# Side-chain swaps in a minibinder against an SCP2 domain

An arginine puts a positive charge at the end of a short helical stretch of threonine, valine and leucine on our target, an SCP2 domain-containing protein from Actinomycetes. The site also takes in a strand and a helical surface rich in methionine and leucine.

Target sequence: MAVKFGSLDFYQAMADELNNDPEWAEKGKKLSYTMVYNYEAPVEGSFFVEFDQGRVVQVRDASAQDVEDANFVISGSSDVWRGIFEKKINPTVALTRGQLRVRGKMAQLLKNMSAFQHVIVAMTRVDFE

The binder has 63 residues and three helices.

Starting sequence: NEEDKELEKELIANPDSPEVFAKAAIASQVKEEAKSKGKKVSDFEAFSIAKPLFEIYKKEAAQ

Modelled complex:
Amino acid sequence: MAVKFGSLDFYQAMADELNNDPEWAEKGKKLSYTMVYNYEAPVEGSFFVEFDQGRVVQVRDASAQDVEDANFVISGSSDVWRGIFEKKINPTVALTRGQLRVRGKMAQLLKNMSAFQHVIVAMTRVDFE
Amino acid sequence: NEEDKELEKELIANPDSPEVFAKAAIASQVKEEAKSKGKKVSDFEAFSIAKPLFEIYKKEAAQ
Repeated sequence: MAVKFGSLDFYQAMADELNNDPEWAEKGKKLSYTMVYNYEAPVEGSFFVEFDQGRVVQVRDASAQDVEDANFVISGSSDVWRGIFEKKINPTVALTRGQLRVRGKMAQLLKNMSAFQHVIVAMTRVDFE
Repeated sequence: NEEDKELEKELIANPDSPEVFAKAAIASQVKEEAKSKGKKVSDFEAFSIAKPLFEIYKKEAAQ
């Protein structure tokens, strides 16, 4: 049941994980926002995910417009993303060292900081190859 | 550098803290904003700046 790393199928699997997670349903029930997960070299890709009141309602490859319009964009090399999902890199350390970078309104992030962290943890539960 | 290594030890001691995660996110924006102005800010400096900013954003989030 493994999906390809850094693929649209990976983010669909993440969406399924979150949409079947009762803890996420509670933590995210008032959260509606858009996120782009941006993968930089060596394997590039950008993935748009829309959250509507605690449900992932859209997953697609991100356009340039999506990157400009998203509420949050989180960027890092594909090696950093893989390390995070394999639990070899702590995402908080990666953020501090500039290996992972976030753009968005920090007040909105702080209002829901455990929810944003929960999504990253959910990604580590996706099986990939 | 030694300051960055000391910061990493602190982060490892609190690896799952949502507050430390939020401070790290703020620090990443501090570094990116400085970079856009042609400046380089160390990991330690960015996190140190992020600490008081966290309190400001926390008050905004509570409104």

That arginine, target Arg97, begins in a salt bridge with binder Glu8, while the binder's second helix supplies most of the interface. Each variant is compared with the parent sequence, meaning the best design so far. All structures and binding changes here are computed predictions rather than measurements.

1. Problem: Compared with the parent sequence, does Q29M improve predicted binding? Solution: No, it is on a par, and the parent stays. In helix 2, binder Gln29 hydrogen-bonds to the backbone of target Gly104 and touches Met106. Methionine gives up that bond but nestles against target Val102, Gly104, Met106 and Leu109. The extra packing may offset the losses, which include binder Glu8's salt bridge.

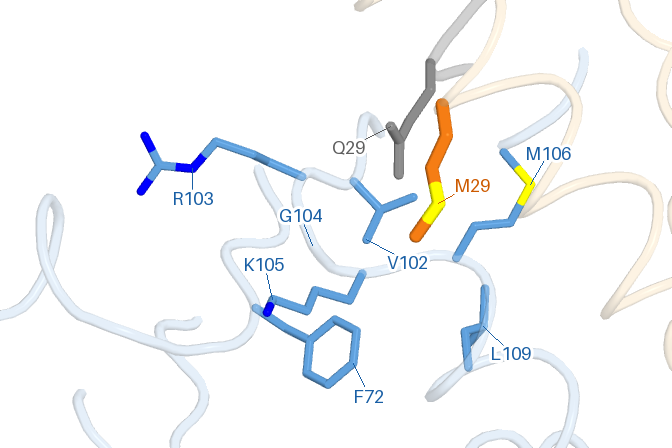
Q29M, with the old side chain in gray, the new in orange, and target residues including Val102, Gly104, Met106 and Leu109 in blue. Each close-up shows one of several predicted models, with close polar atoms joined by dashes; a bond that most other predictions lack is treated as absent in the text.

2. Problem: Does D16N strengthen the binder's modelled hold? Solution: No, it stays roughly where it was, and the swap is dropped. Binder Asp16, in a loop, makes a backbone hydrogen bond to target Gln117. Asparagine preserves it, suggesting that the negative charge matters little.

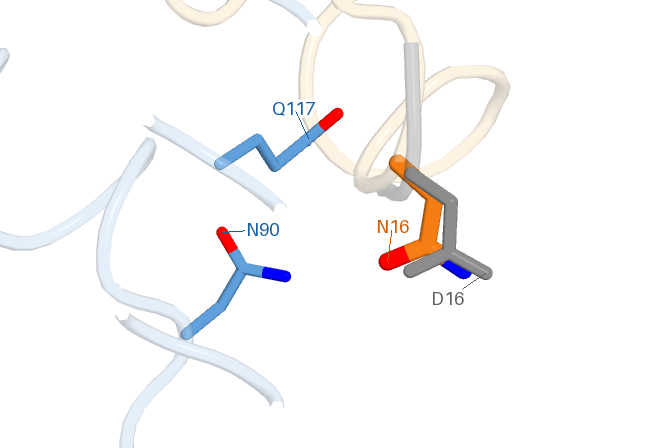
D16N beside target Asn90 and Gln117.

3. Problem: Is A24W+Y57I predicted to bind more strongly? Solution: No, it appears to bind more weakly. In the parent, binder Ala24 rests against target Thr92 and Leu95, while Tyr57 in helix 3 covers target Met106, Ala107 and Leu110. The variant cannot be placed reliably. Crowding by tryptophan and lost aromatic packing are both plausible, but cannot be separated.

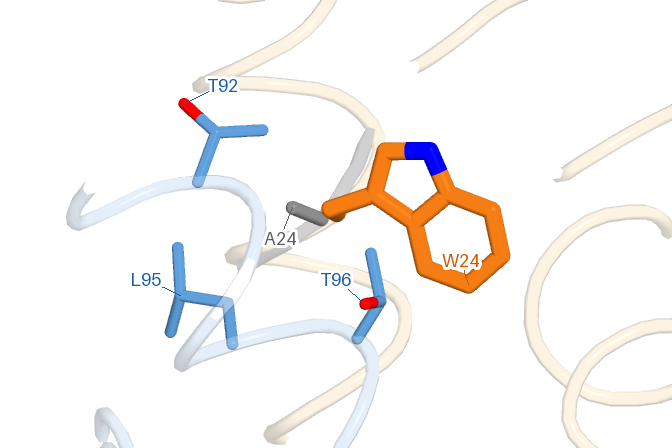
A24W beside target Thr92, Leu95 and Thr96.

4. Problem: In predicted binding, is S28F an improvement or a regression? Solution: A large regression. Binder Ser28, in helix 2, touches target Leu95 and hydrogen-bonds to the backbone of Val102. No dependable bound structure emerges with phenylalanine, perhaps because its ring cannot fit so close to the target's strand.

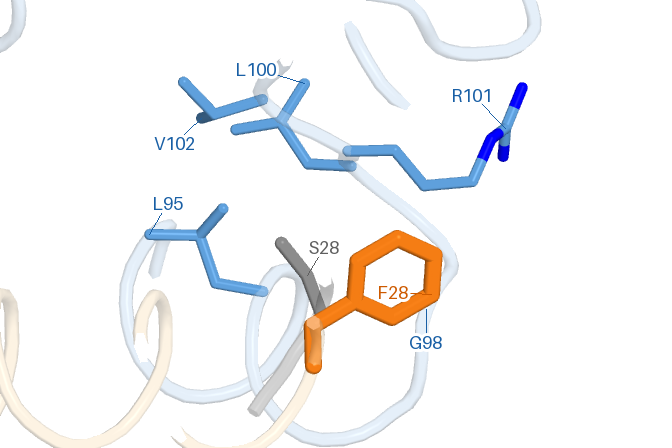
S28F among target Leu95, Leu100, Arg101 and Val102.

5. Problem: True or false: A24G strengthens predicted binding. Solution: True, it improves, and this becomes the parent sequence. Without alanine's methyl group, binder Gly24 only grazes target Thr92, Leu95 and Thr96. Elsewhere, binder Leu11 reaches target Thr92, Pro15 gains a backbone hydrogen bond to target Gln117, and Gln29 bonds to the backbone of target Val102, although Ile26 leaves target Leu110. Glycine usually costs helix stability, but here it may let the surfaces settle closer.

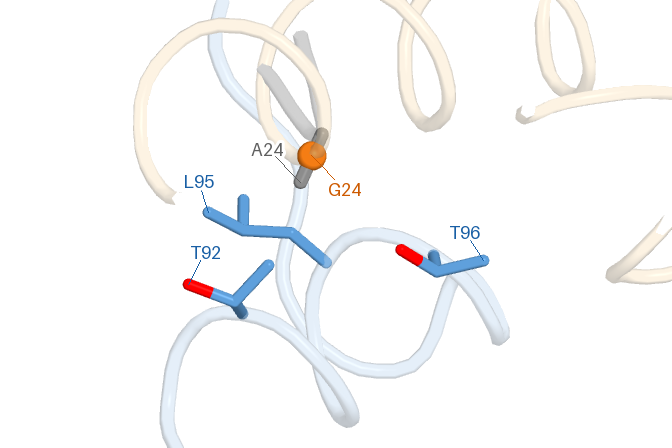
A24G facing target Thr92, Leu95 and Thr96.

6. Problem: Against the new parent, does I26V improve computed binding? Solution: No, it declines. Valine, one carbon smaller, still reaches target Met106 from helix 2. However, binder Gln29 loses its bond to target Val102, and binder Phe54 leaves target Met113. Isoleucine may help position the surrounding interface.

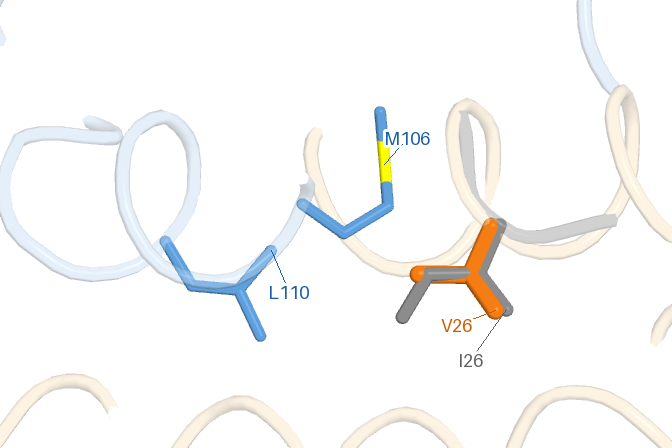
I26V near target Met106 and Leu110.

7. Problem: Does L7Q+A61I strengthen the binder's hold? Solution: No, predicted binding gets much weaker. In helix 1, binder Leu7 brushes target Thr96, whereas glutamine makes no lasting contact. In helix 3, Ile61 keeps alanine's contact with target Lys111 but trades Ala107 for Leu110. Despite gains elsewhere, binder Glu8 loses target Val93 and Arg97, and Leu11 loses target Thr92. Either swap could be unseating helix 1.

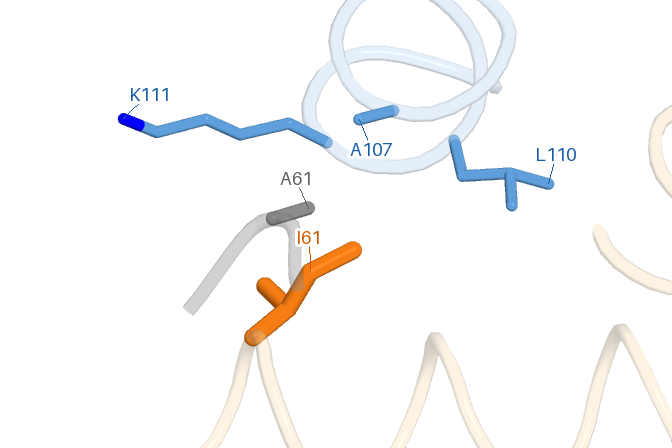
A61I beside target Ala107, Leu110 and Lys111.

8. Problem: Is G24N predicted to bind more strongly? Solution: No, it appears far weaker. Binder Asn24 presses against target Thr92, Leu95 and Thr96, which glycine only skims, and hydrogen-bonds to Thr96. But binder Glu8, Pro15 and Pro18 lose their links to target Val93, Gln117 and Ser114, respectively. Filling this space seems to shift the binder at a cost greater than the local gain.

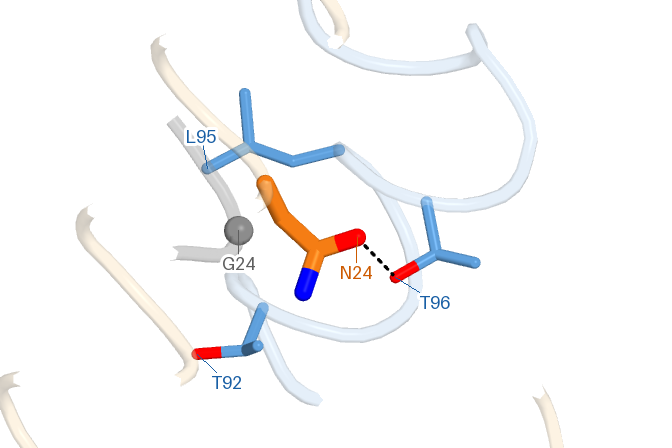
G24N facing target Thr92, Leu95 and Thr96.

9. Problem: Is S28M+Q29I an improvement or a regression in modelled binding? Solution: A large regression. In the parent, binder Ser28 touches target Leu95, and Gln29 bonds to the backbone of target Val102 and Gly104. The variant's placement is uncertain. Methionine adds bulk and isoleucine's side chain cannot make those bonds, so both may contribute.

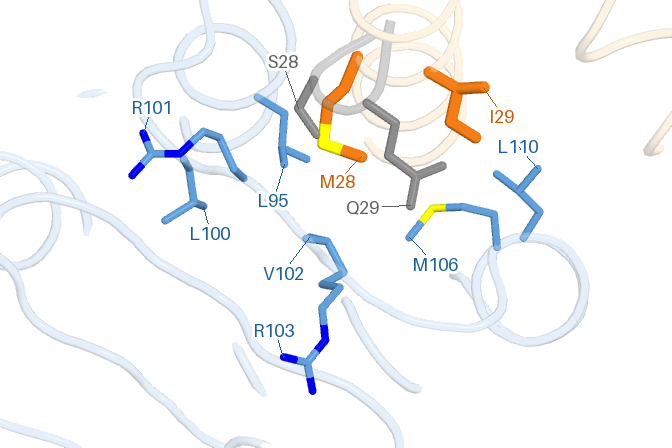
S28M+Q29I among target Leu95, Arg101, Val102 and Met106.

10. Problem: True or false: D16Q strengthens predicted binding. Solution: False; it gets weaker. In this parent, binder Asp16 hardly meets target Gln117, while glutamine makes a backbone hydrogen bond to it. Binder Lys31, however, loses its packing against target Thr96. Since asparagine is tolerated in the earlier variant, length seems a likelier cause than lost charge.

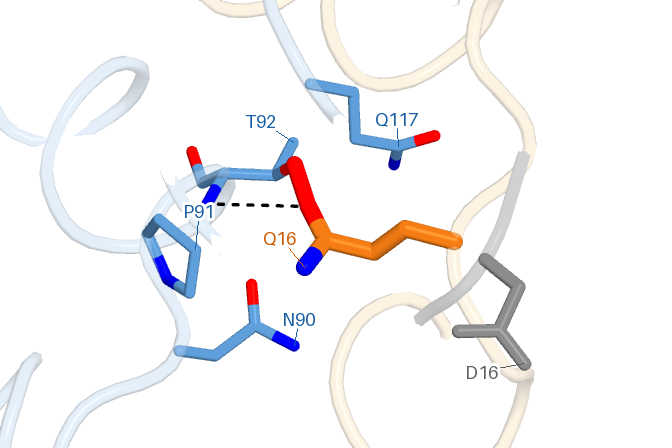
D16Q near target Asn90, Pro91, Thr92 and Gln117.

11. Problem: Compared with the parent sequence, does D43K+A61D improve expected binding? Solution: No, it declines sharply. In helix 3, binder Asp43 lies against target Thr96 and Arg97; lysine bonds to Thr96's backbone but leaves Arg97, possibly through charge repulsion. Binder Asp61 gives up alanine's contact with target Ala107 and only grazes Lys111. Helix 1 also loses packing on target Thr92 and Val93. Neither swap can be blamed alone.

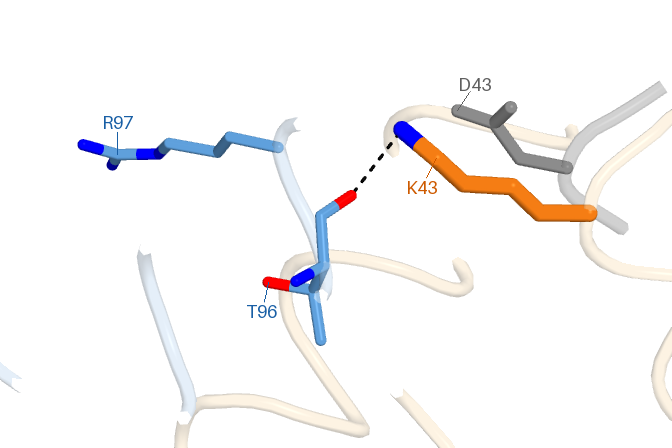
D43K beside target Thr96 and Arg97, with the old binder laid onto the new pose.

12. Problem: Does V20I+L53K strengthen the binder's hold? Solution: Yes, predicted binding strengthens, and both swaps are carried forward. In helix 2, binder Val20 scarcely reaches target Thr92, while the longer isoleucine rests against it. Position 53, in helix 3, has no stable target contact as leucine or lysine. The added packing is a tempting explanation, but neither swap is tested alone.

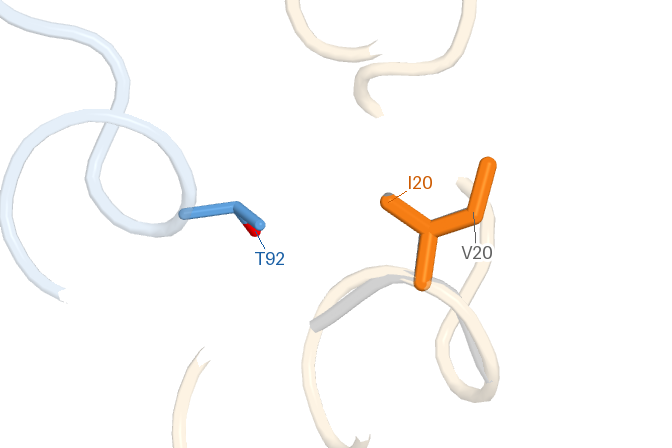
V20I beside target Thr92.

13. Problem: Is E60W predicted to bind more strongly? Solution: No, it appears to bind more weakly. Binder Glu60, near the end of helix 3, leans on target Ala107. Tryptophan finds no lasting partner, so its large ring apparently offers nothing in return. Binder Ser17 also loses a backbone hydrogen bond to target Gln117.

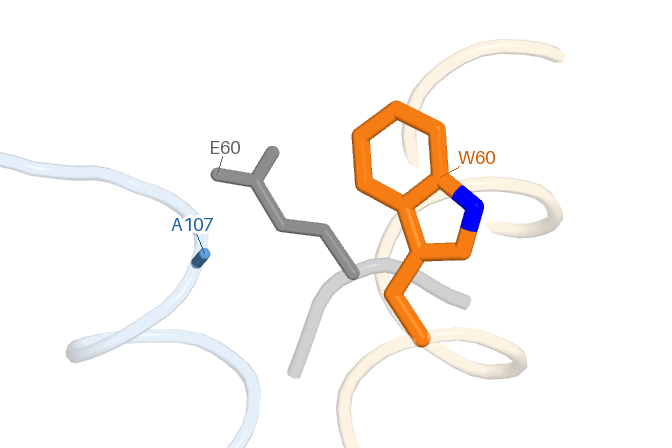
E60W near target Ala107.

14. Problem: In computed binding, is A22F an improvement or a regression? Solution: A large regression. Binder Ala22, in helix 2, fits against target Leu110 and Met113, and phenylalanine adds Met106 and Leu109. Yet binder Glu19 loses target Met113, Ile26 loses target Met106, and Gln29 loses its bond to target Gly104. The ring probably acts as a wedge, lifting its neighbours away.

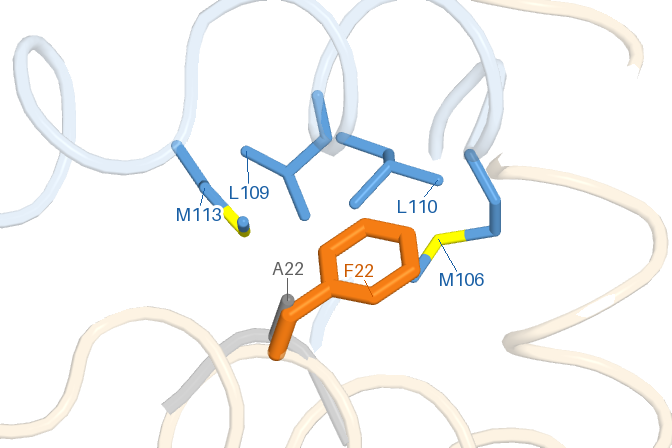
A22F among target Met106, Leu109, Leu110 and Met113.

15. Problem: True or false: K31R+D43S strengthens predicted binding. Solution: False; it is essentially unchanged, and the parent stays. Binder Arg31 preserves lysine's hydrogen bonds to the backbone of target Thr96 and Arg97, but loses packing on Thr96. Binder Ser43 keeps target Thr96 and drops Arg97. New contacts from binder Ile12 to target Asn90 and Val93 may compensate.

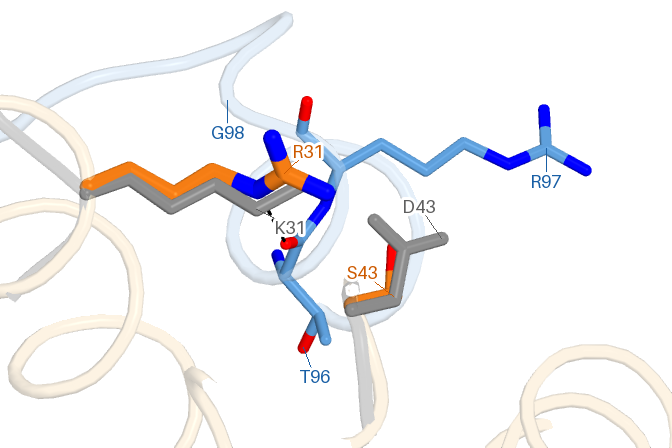
K31R+D43S beside target Thr96, Arg97 and Gly98.

16. Problem: Against the parent sequence, does P18I+Q29N improve modelled binding? Solution: No, it declines. Binder Ile18 adds target Gln117 to proline's contacts with Met113 and Ser114, but binder Pro15 and Ser17 lose their backbone bonds to that glutamine. Binder Asn29, shorter than Gln29, no longer bonds to target Val102 or Gly104. Either set of losses could account for the decline.

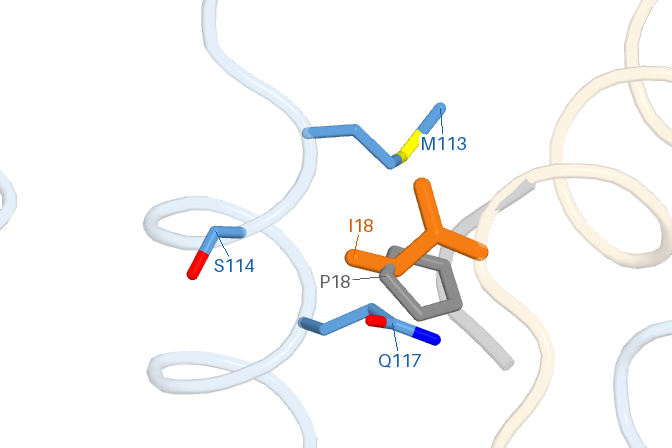
P18I beside target Met113, Ser114 and Gln117.

17. Problem: Does P15T strengthen the binder's hold? Solution: Yes, predicted binding strengthens, and the swap joins the parent sequence. Binder Thr15 keeps the loop's backbone hydrogen bond to target Gln117 and adds a hydrogen bond to target Asn90. Threonine has hydrogen-bond donors that proline lacks, which plausibly suits this polar spot and outweighs binder Asp43's lost contact with target Thr96.

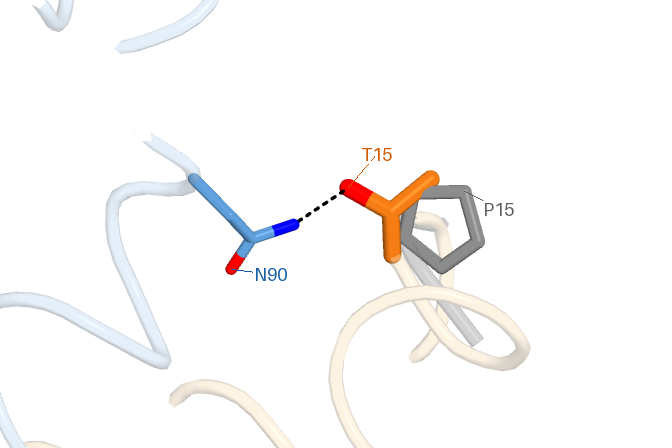
P15T beside target Asn90.

18. Problem: Is I12G predicted to bind more strongly? Solution: No, it appears far weaker. Binder Ile12, in helix 1, lies against target Asn90, a contact that vanishes with glycine. Binder Glu8, Leu11 and Thr15 also lose links to target Val93, Thr92 and Gln117, respectively. Lost packing and a more flexible helix may both contribute.

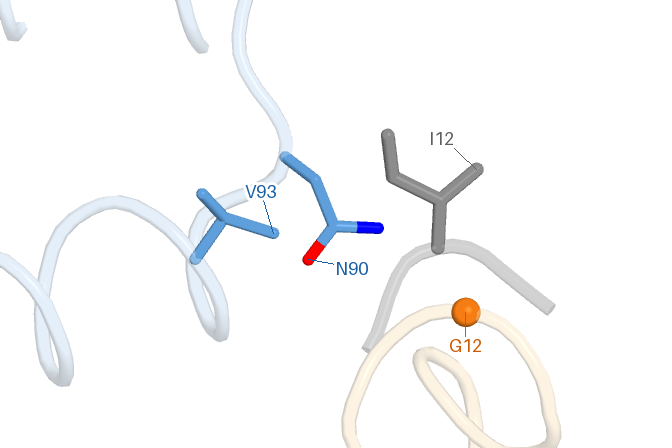
I12G near target Asn90 and Val93.

The best design overall is variant 17, which carries P15T+V20I+A24G+L53K. Its predicted binding is far better than the starting design's, and its interface is modelled with confidence.

Final sequence: NEEDKELEKELIANTDSPEIFAKGAIASQVKEEAKSKGKKVSDFEAFSIAKPKFEIYKKEAAQ

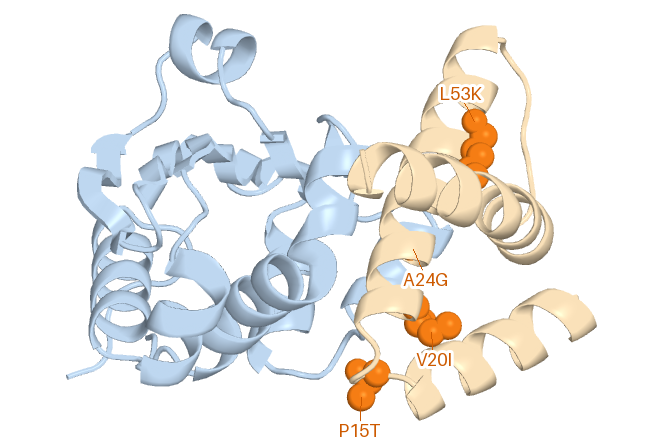
The final complex, with the target in pale blue, the binder in pale orange, and side chains that differ from the start as orange spheres.

So what does this target want? The predictions favor a closely seated second helix, with small binder residues at Ala22, Gly24 and Ser28. Around them, hydrophobic Phe21 covers target Leu95, Phe116 and Ile120, Ile26 and Tyr57 meet target Met106, and Phe54 meets target Leu110 and Met113. Helix 1 adds aliphatic packing through Leu11 and Ile12. Binder Ile20 and Lys53 are supported only as a pair.

The favored polar side chains have specific partners. Binder Glu8 and Glu32 form salt bridges with target Arg97 and Arg101, and binder Thr15 bonds to target Asn90. Binder Gln29 and Lys31 reach the target's backbone, though methionine at 29 performs comparably in the starting design, as does arginine at 31 later, alongside Ser43.

The predictions argue against bulk at binder positions 22, 24 and 28, against trimming Ile12 or Ile26, and against glutamine at 16 or tryptophan at 60. A larger side chain can gain contacts of its own while its neighbours lose theirs, so judge each swap across the whole interface.